Scientist: A tyrosine on one of the target's strands, next to a second tyrosine, marks this site. The target is a transposase IS200-like domain-containing protein from Ignavibacteria: MGLPNRKRNRLEGYDYSSGGYYFVTVCIKERSDFLGKIKNEKMFLNGFGKIVSAAWLDLPNHYFNCELDYYVIMPDHIHGIIIIDNTLKKKDNKSANHSLSEIIRGFKTFSSKRINKKLKIDKKFKWQKSFYDRIIRSENELYFIRNYIQLNPLKWDLEKNHPENLYM

The starting minibinder has 65 residues: MTREDLVEALEQLAKKLKKEKSSAVVYEKPSVTLTAYVRRDSIMIYLQDPDDGGLQITPIPLKER

Structure prediction before any mutation:
């Protein structure tokens, strides 16, 4: 009966390769502060955080139906909004539309491979196996989530002893 | 990042944006990364200054003609 992380925010029977805006959270295994630190309510990326940022921003180059909205990299996780828009495909081929899960899997694979190549010690960087996601159903919800993303570094510094802030 | 770094990054990004048809255009130096990501209804400007902390995101609406 284990279901660690697929939140039931998705519509039943919803095809995650169909169009829409999706709020996602991808957490580092063991919630280790691998990507940098918060100082003065700002997130300072280290070298691993820069790898994660580059991998995130590169997603539209690998997935034709992927667009990006707001995102924020935190010391032990990333929040972002991914837009799936299947009308972006100009080619007339029949390649399958990429699902949200496929896109996030690619992000995890590319970023962890690059980070682990940079690591010299036997400590291996890993993302948690699954991720949180939520379909965004309205302009008001999008506005609220964008604001949450922008304010995330501020809230981290103020509530560092309250891990419930990671729930969405 | 200095003002001069930012001005240079903006100028180079603009040149790349005029030449490339890609939806995502990146200008990168050690002191700053500036990304222009052109979507259907907006352009997203992502500015990363590793020494000043964090990522600034500025959406600029595009008017459809």
């Amino acid at each position: 009966m284990g279901l660690p992380n697929r939140k039931r925010n998705r519509l039943e029977g919803y095809d995650y390769s169909s169009g829409g805006y999706y709020f996602v959270t991808v957490c580092i295994k063991e919630r280790s502060d691998f990507l940098g630190k918060i100082k003065n309510e700002k997130m300072f990326l280290n070298g691993f955080g820069k790898i994660v940022s580059a991998a995130w921003l590169d997603l539209p180059n690998h997935y034709f139906n992927c667009e990006l909205d707001y995102y924020v990299i935190m010391p032990d996780h990333i929040h972002g909004i991914i837009i799936i828009d299947n009308t972006l495909k100009k080619k007339d081929n029949k390649s399958a539309n990429h699902s949200l899960s496929e896109i996030i899997r690619g992000f995890k694979t590319f970023s962890s491979k690059r980070i682990n190549k940079k690591l010299k010690i036997d400590k291996k960087f890993k993302w948690q196996k699954s991720f949180y996601d939520r379909i965004i159903r309205s302009e008001n919800e999008l506005y609220f989530i964008r604001n949450y993303i922008q304010l995330n570094p501020l809230k981290w510094d103020l509530e560092k002893n309250h891990p419930e802030n990671l729930y969405m | 990042m200095t003002r001069e770094d930012l001005v240079e990054a903006l100028e180079q990004l603009a040149k790349k944006l005029k030449k490339e048809k890609s939806s995502a255009v990146v200008y990168e130096k050690p002191s700053v990364t500036l990304t222009a990501y052109v979507r259907r209804d907006s352009i997203m400007i992502y500015l990363q200054d590793p020494d000043d902390g964090g990522l600034q995101i500025t959406p600029i609406p595009l008017k459809e003609r």

Colleague: All structures and outcomes here are predicted by a model, not measured in experiments. Each round is compared with the best design so far, the template.

Scientist: Binder L55, on strand 4, rests against that tyrosine, target Y71. What does L55R do?

Colleague: It ranks worse, with no reliable pose. A charged side chain probably covers the ring less well than leucine.

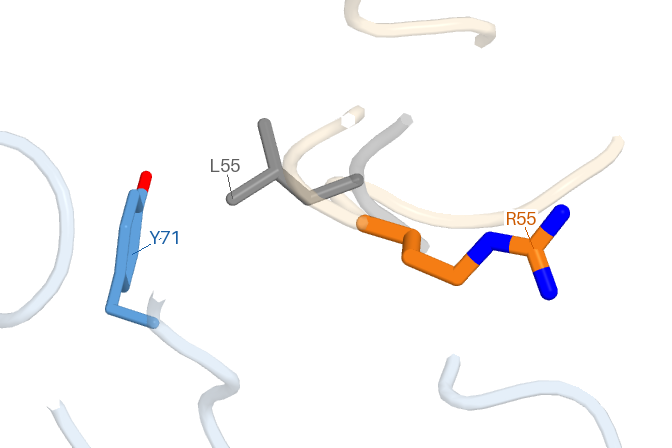
L55R beside target Y71, with the old side chain gray, the new one orange and target residues blue. Here and below, any dashes link polar atoms that lie close in one sampled model; the text goes by what most predictions agree on, which may be fewer bonds.

Scientist: In the binder's loops, R40 forms a salt bridge with target D85 and hydrogen-bonds to T87, while D52 pairs with target K42. What about R40Y with D52I?

Colleague: That is a predicted loss, and the placement is uncertain. Removing the charge pairs may matter, but neither substitution is isolated.

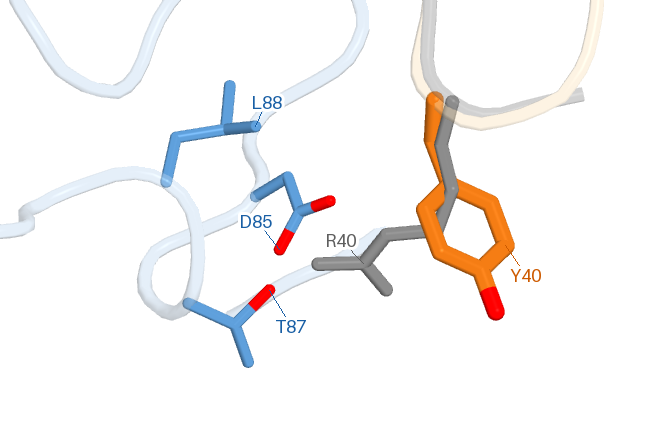
R40Y overlaid on the earlier pose, near target D85, T87 and L88.

Scientist: Binder loop residue D51 only grazes target F44. How does D51Y fare?

Colleague: It ranks worse and has no dependable pose. So faint a contact doesn't explain why.

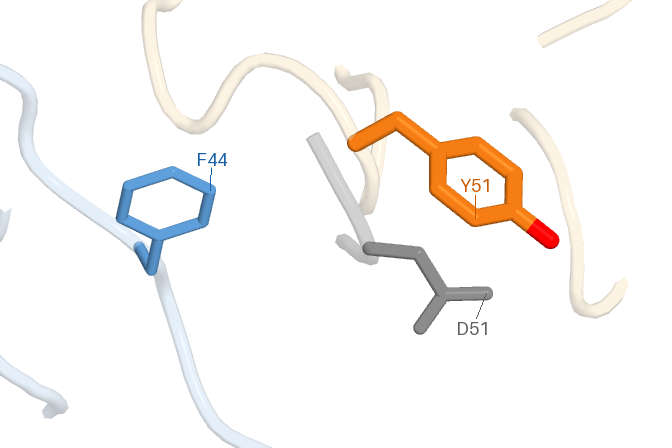
D51Y beside target F44.

Scientist: On binder strand 2, Y37 lies against target P60, E67 and L68. And Y37D?

Colleague: It is predicted to bind worse, with its position unresolved. Aspartate probably suits neither the nonpolar surface nor the acidic neighbor.

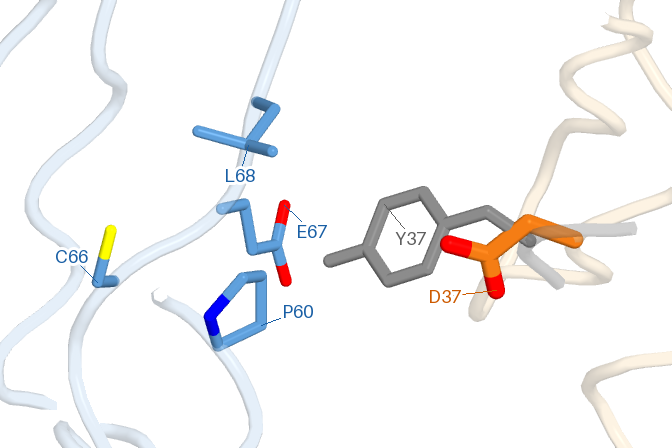
Y37D near target P60, E67 and L68.

Scientist: Binder I57, on strand 4, contacts target Y70 and Y71. What happens with I57Q?

Colleague: It ranks better and becomes the template. Q57 still leans on target Y70 and adds backbone hydrogen bonds with both tyrosines. Glutamine seems to combine packing with polar bonding to this strand.

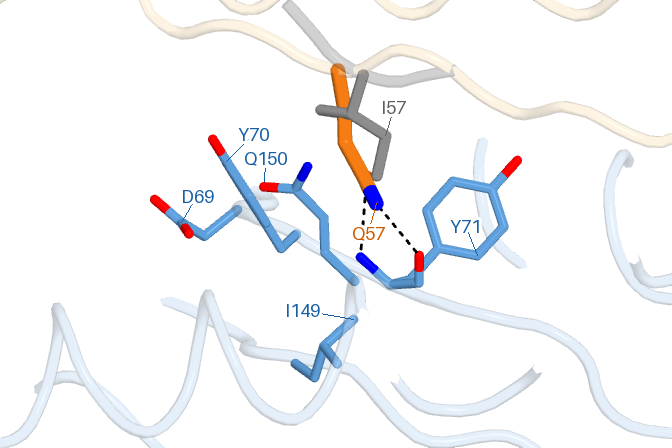
I57Q beside target Y70 and Y71.

Scientist: And replacing that hydrogen-bonding glutamine through Q57Y?

Colleague: The predicted loss is large, and no clear pose emerges. A rigid ring probably cannot reproduce the amide's geometry.

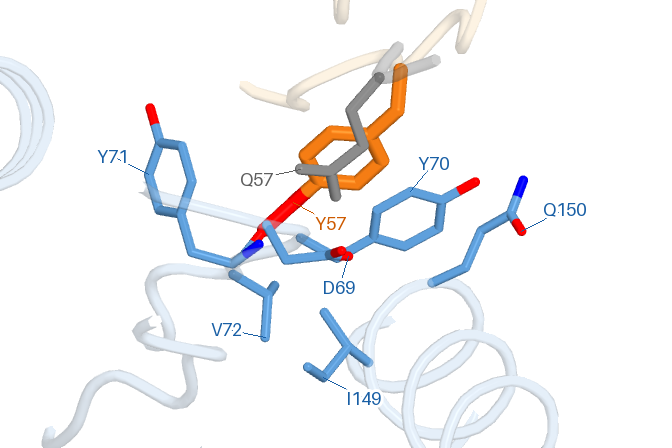
Q57Y near target Y70, Y71 and V72.

Scientist: Binder R39, on strand 2, touches target E67 and I83, bonds to L68's backbone and pairs with D69, although positive R146 is close. What about R39Y?

Colleague: It ranks far worse, without a trustworthy pose. Arginine's favorable contacts seem to outweigh any repulsion.

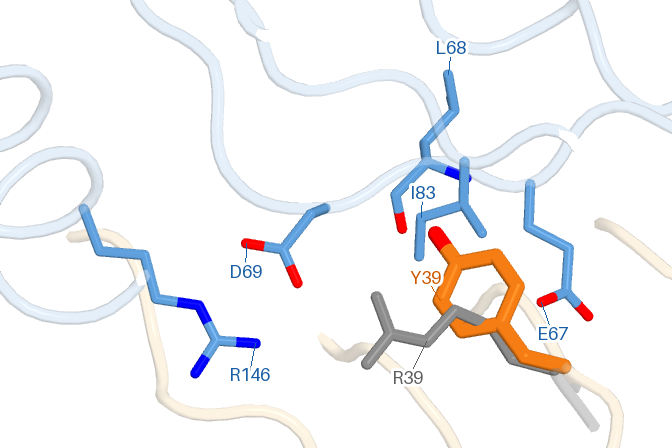
R39Y overlaid on the earlier pose, near target E67, D69 and R146.

Scientist: In this template, binder Y37 meets target L57, P60 and L68 and bonds to L57's backbone, while binder D51 brushes F44. Suppose Y37D comes with D51F?

Colleague: By the model, binding is far less likely, and the pose is doubtful. Aspartate at 37 and an aromatic at 51 each ranked worse alone, so both may contribute.

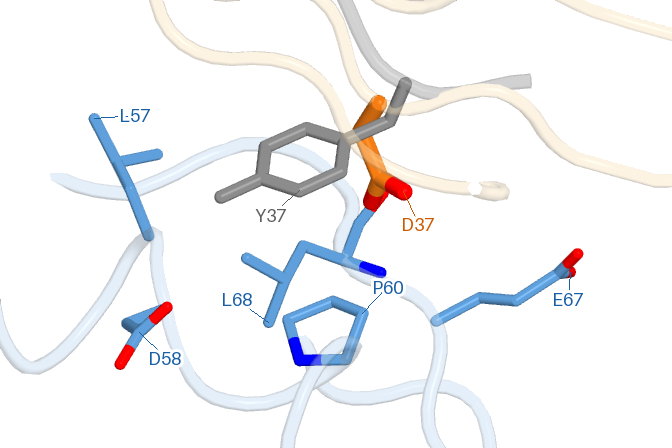
Y37D overlaid on the earlier pose, near target L57, P60 and L68.

Scientist: What about Y37W at that same patch, plus R40L, replacing the arginine bonded to target E67, D85 and T87?

Colleague: This round ranks far worse, with no firm placement. Tryptophan may crowd the patch, and leucine cannot form a salt bridge. Either could be responsible.

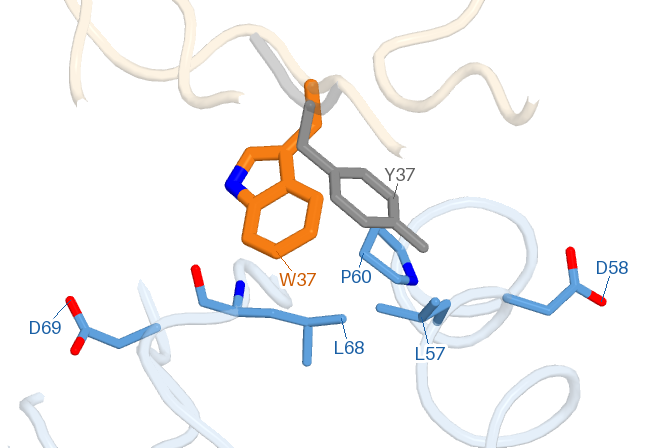
Y37W overlaid on the earlier pose, near target L57, P60 and L68.

Scientist: Binder Q57 bonds with target Y70 and Y71. How does Q57N compare?

Colleague: It is predicted to bind far worse, and its contacts are uncertain. With one carbon fewer, the amide probably falls short of the target backbone.

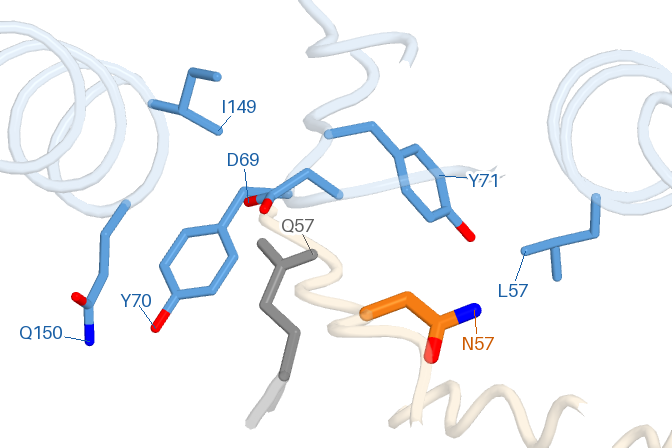
Q57N near target D69, Y70 and Y71.

Scientist: Binder M44, on strand 3, sits against target D69 and Y70, and G53, on strand 4, skims target K42, M43 and F44. What of M44K with G53E?

Colleague: Together they bring a large predicted loss and no settled pose. Lysine may pack less well, or glutamate may not fit where glycine does.

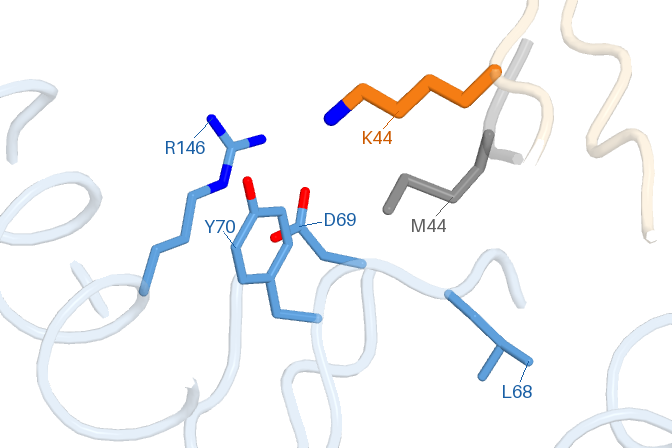
M44K overlaid on the earlier pose, near target D69, Y70 and R146.

Scientist: And D52E, lengthening the binder residue that pairs with target K42?

Colleague: That is a predicted gain, and it carries forward. E52 loses the salt bridge and only grazes target K42 and F44. Elsewhere, binder Y37 gains a bond to target L68's backbone, while binder M44 and Q57 lose some contact. These shifts don't clearly explain the gain.

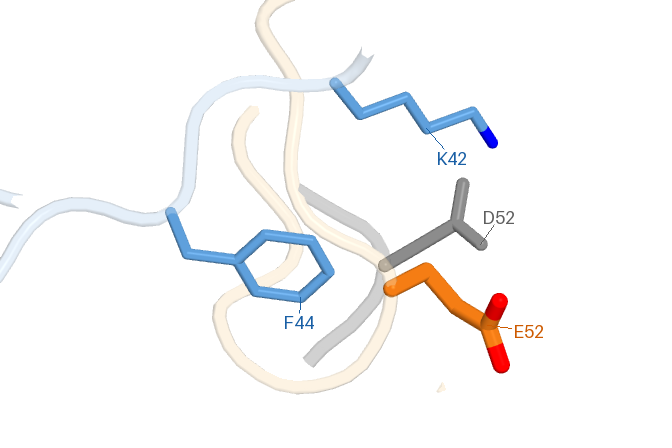
D52E beside target K42 and F44.

Scientist: Binder Y37 now touches target P60, E67 and L68, and D51 still brushes target F44. What do Y37V and D51E do?

Colleague: They rank far better, giving a new template. V37 contacts target L68, E51 remains peripheral, binder S23 meets target P60, and binder S23 and A24 make backbone hydrogen bonds to target N61. The smaller valine may let that neighboring segment approach, though the credit cannot be divided.

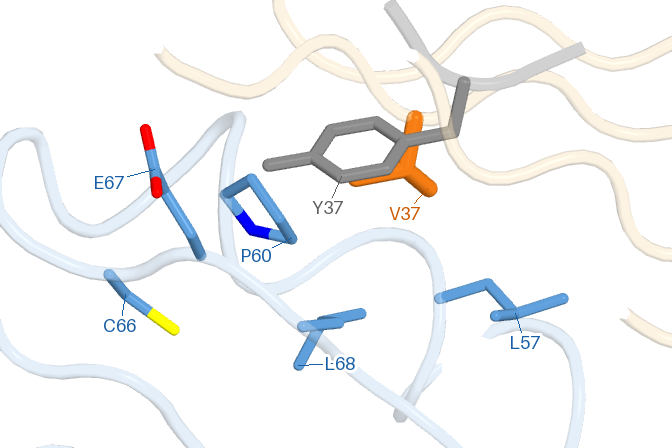
Y37V near target L57, P60 and L68.

Scientist: Binder A24, on strand 1, has that bond to N61, and E51 hardly reaches target F44. How about A24K with E51K?

Colleague: The ranking is essentially unchanged, so the template stays. K24 lies against target L57 and forms a salt bridge with D58, but binder S23 and V37 lose packing. The effects may cancel.

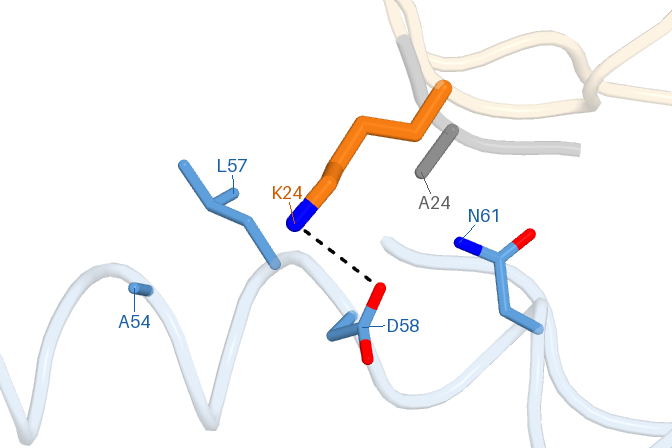
A24K near target L57, D58 and N61.

Scientist: In the binder's loops, S23 contacts target P60 and N61, while P50 skims target F44 and K50. What follows from S23K with P50E?

Colleague: The pair is predicted to bind better, and both are kept. K23 retains serine's contacts, and binder E50 forms a salt bridge with target K50. Binder S22 bonds to target N61 as A24 lets go, and V37 moves from target L68 to L57. The charge pair is a plausible cause, but it isn't isolated.

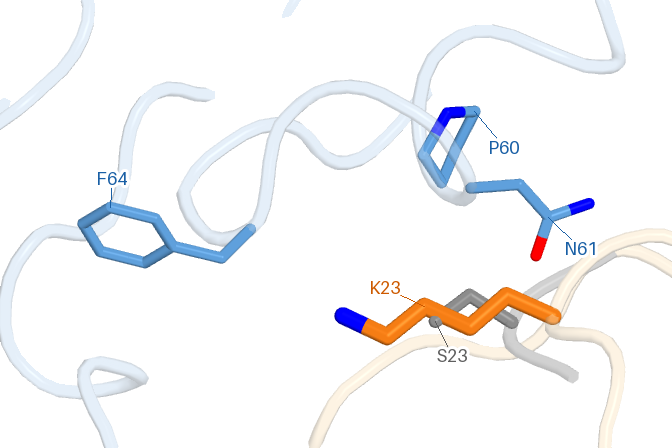
S23K near target P60, N61 and F64.

Scientist: Binder R39 bonds with target L68 and D69, and Q57 with the two tyrosines. What about R39G plus Q57N?

Colleague: They rank far worse. The binder shifts, leaving G39 scarcely touching target L68 and N57 just brushing Q150. Shortening both side chains probably loosens the hold on the target strand.

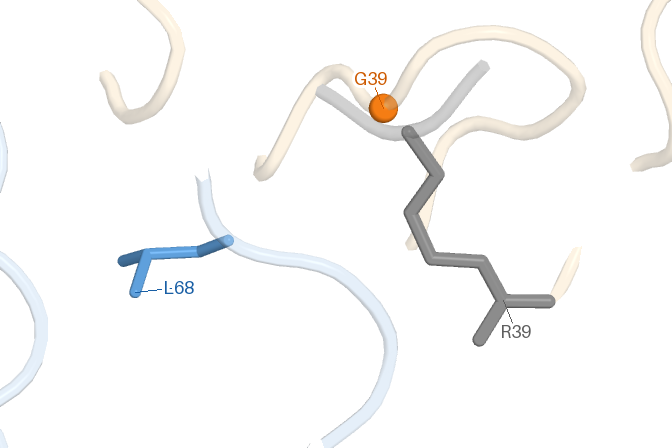
R39G near target L68, with the old binder overlaid on the new pose.

Scientist: Binder A24 now only grazes target L57, D58 and N61, and S42, on binder strand 3, has no consistent target contact. And A24R with S42Y?

Colleague: The model makes binding far less likely. R24 lies against target A54, L57 and D58, while Y42 finds no lasting partner. Binder R39 trades its bond to target L68's backbone for bonds with Y21 and E67. That rearrangement may be the cost, whichever substitution causes it.

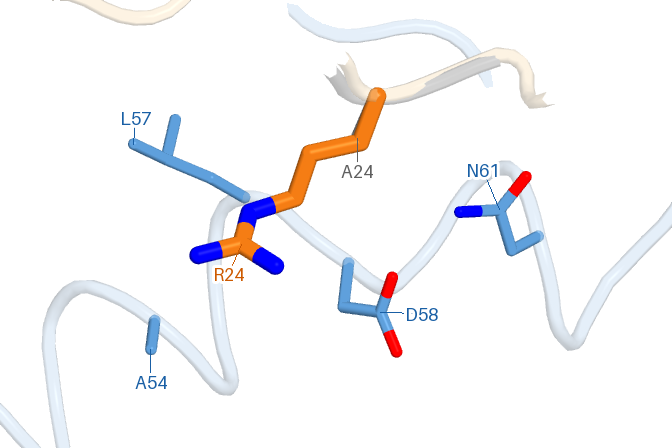
A24R near target A54, L57 and D58.

Scientist: Which design ranks best overall?

Colleague: The one carrying S23K, Y37V, P50E, D51E, D52E and I57Q. It ranks far better than the start, with a confidently predicted interface: MTREDLVEALEQLAKKLKKEKSKAVVYEKPSVTLTAVVRRDSIMIYLQDEEEGGLQQTPIPLKER

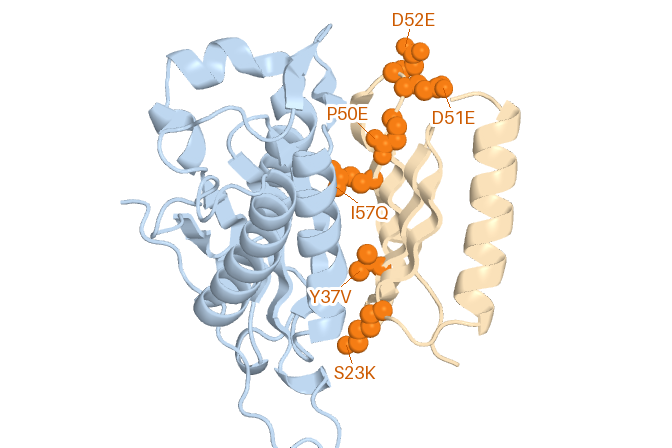
The final complex, with the target pale blue, the binder pale orange and side chains that differ from the start as orange spheres.

Scientist: So what does this target want from a binder?

Colleague: The predictions favor packing and hydrogen bonding along the target strand from E67 to Y71. That means arginine at binder position 39 and glutamine at 57, with M44, Y46 and L55 against the tyrosines. Binder R40 adds a salt bridge to target D85, and G54 pairs backbones with target M43.

They also favor a small hydrophobic residue at binder position 37, the loop around 23 against target P60 and N61, and glutamate at 50 facing target K50, although that evidence comes from paired substitutions. At 52, glutamate ranks above aspartate even without the salt bridge.

On the binder, they disfavor arginine at 55, aspartate at 37, tyrosine at 39, aromatics at 51, and either a shorter amide or a bulky ring at 57.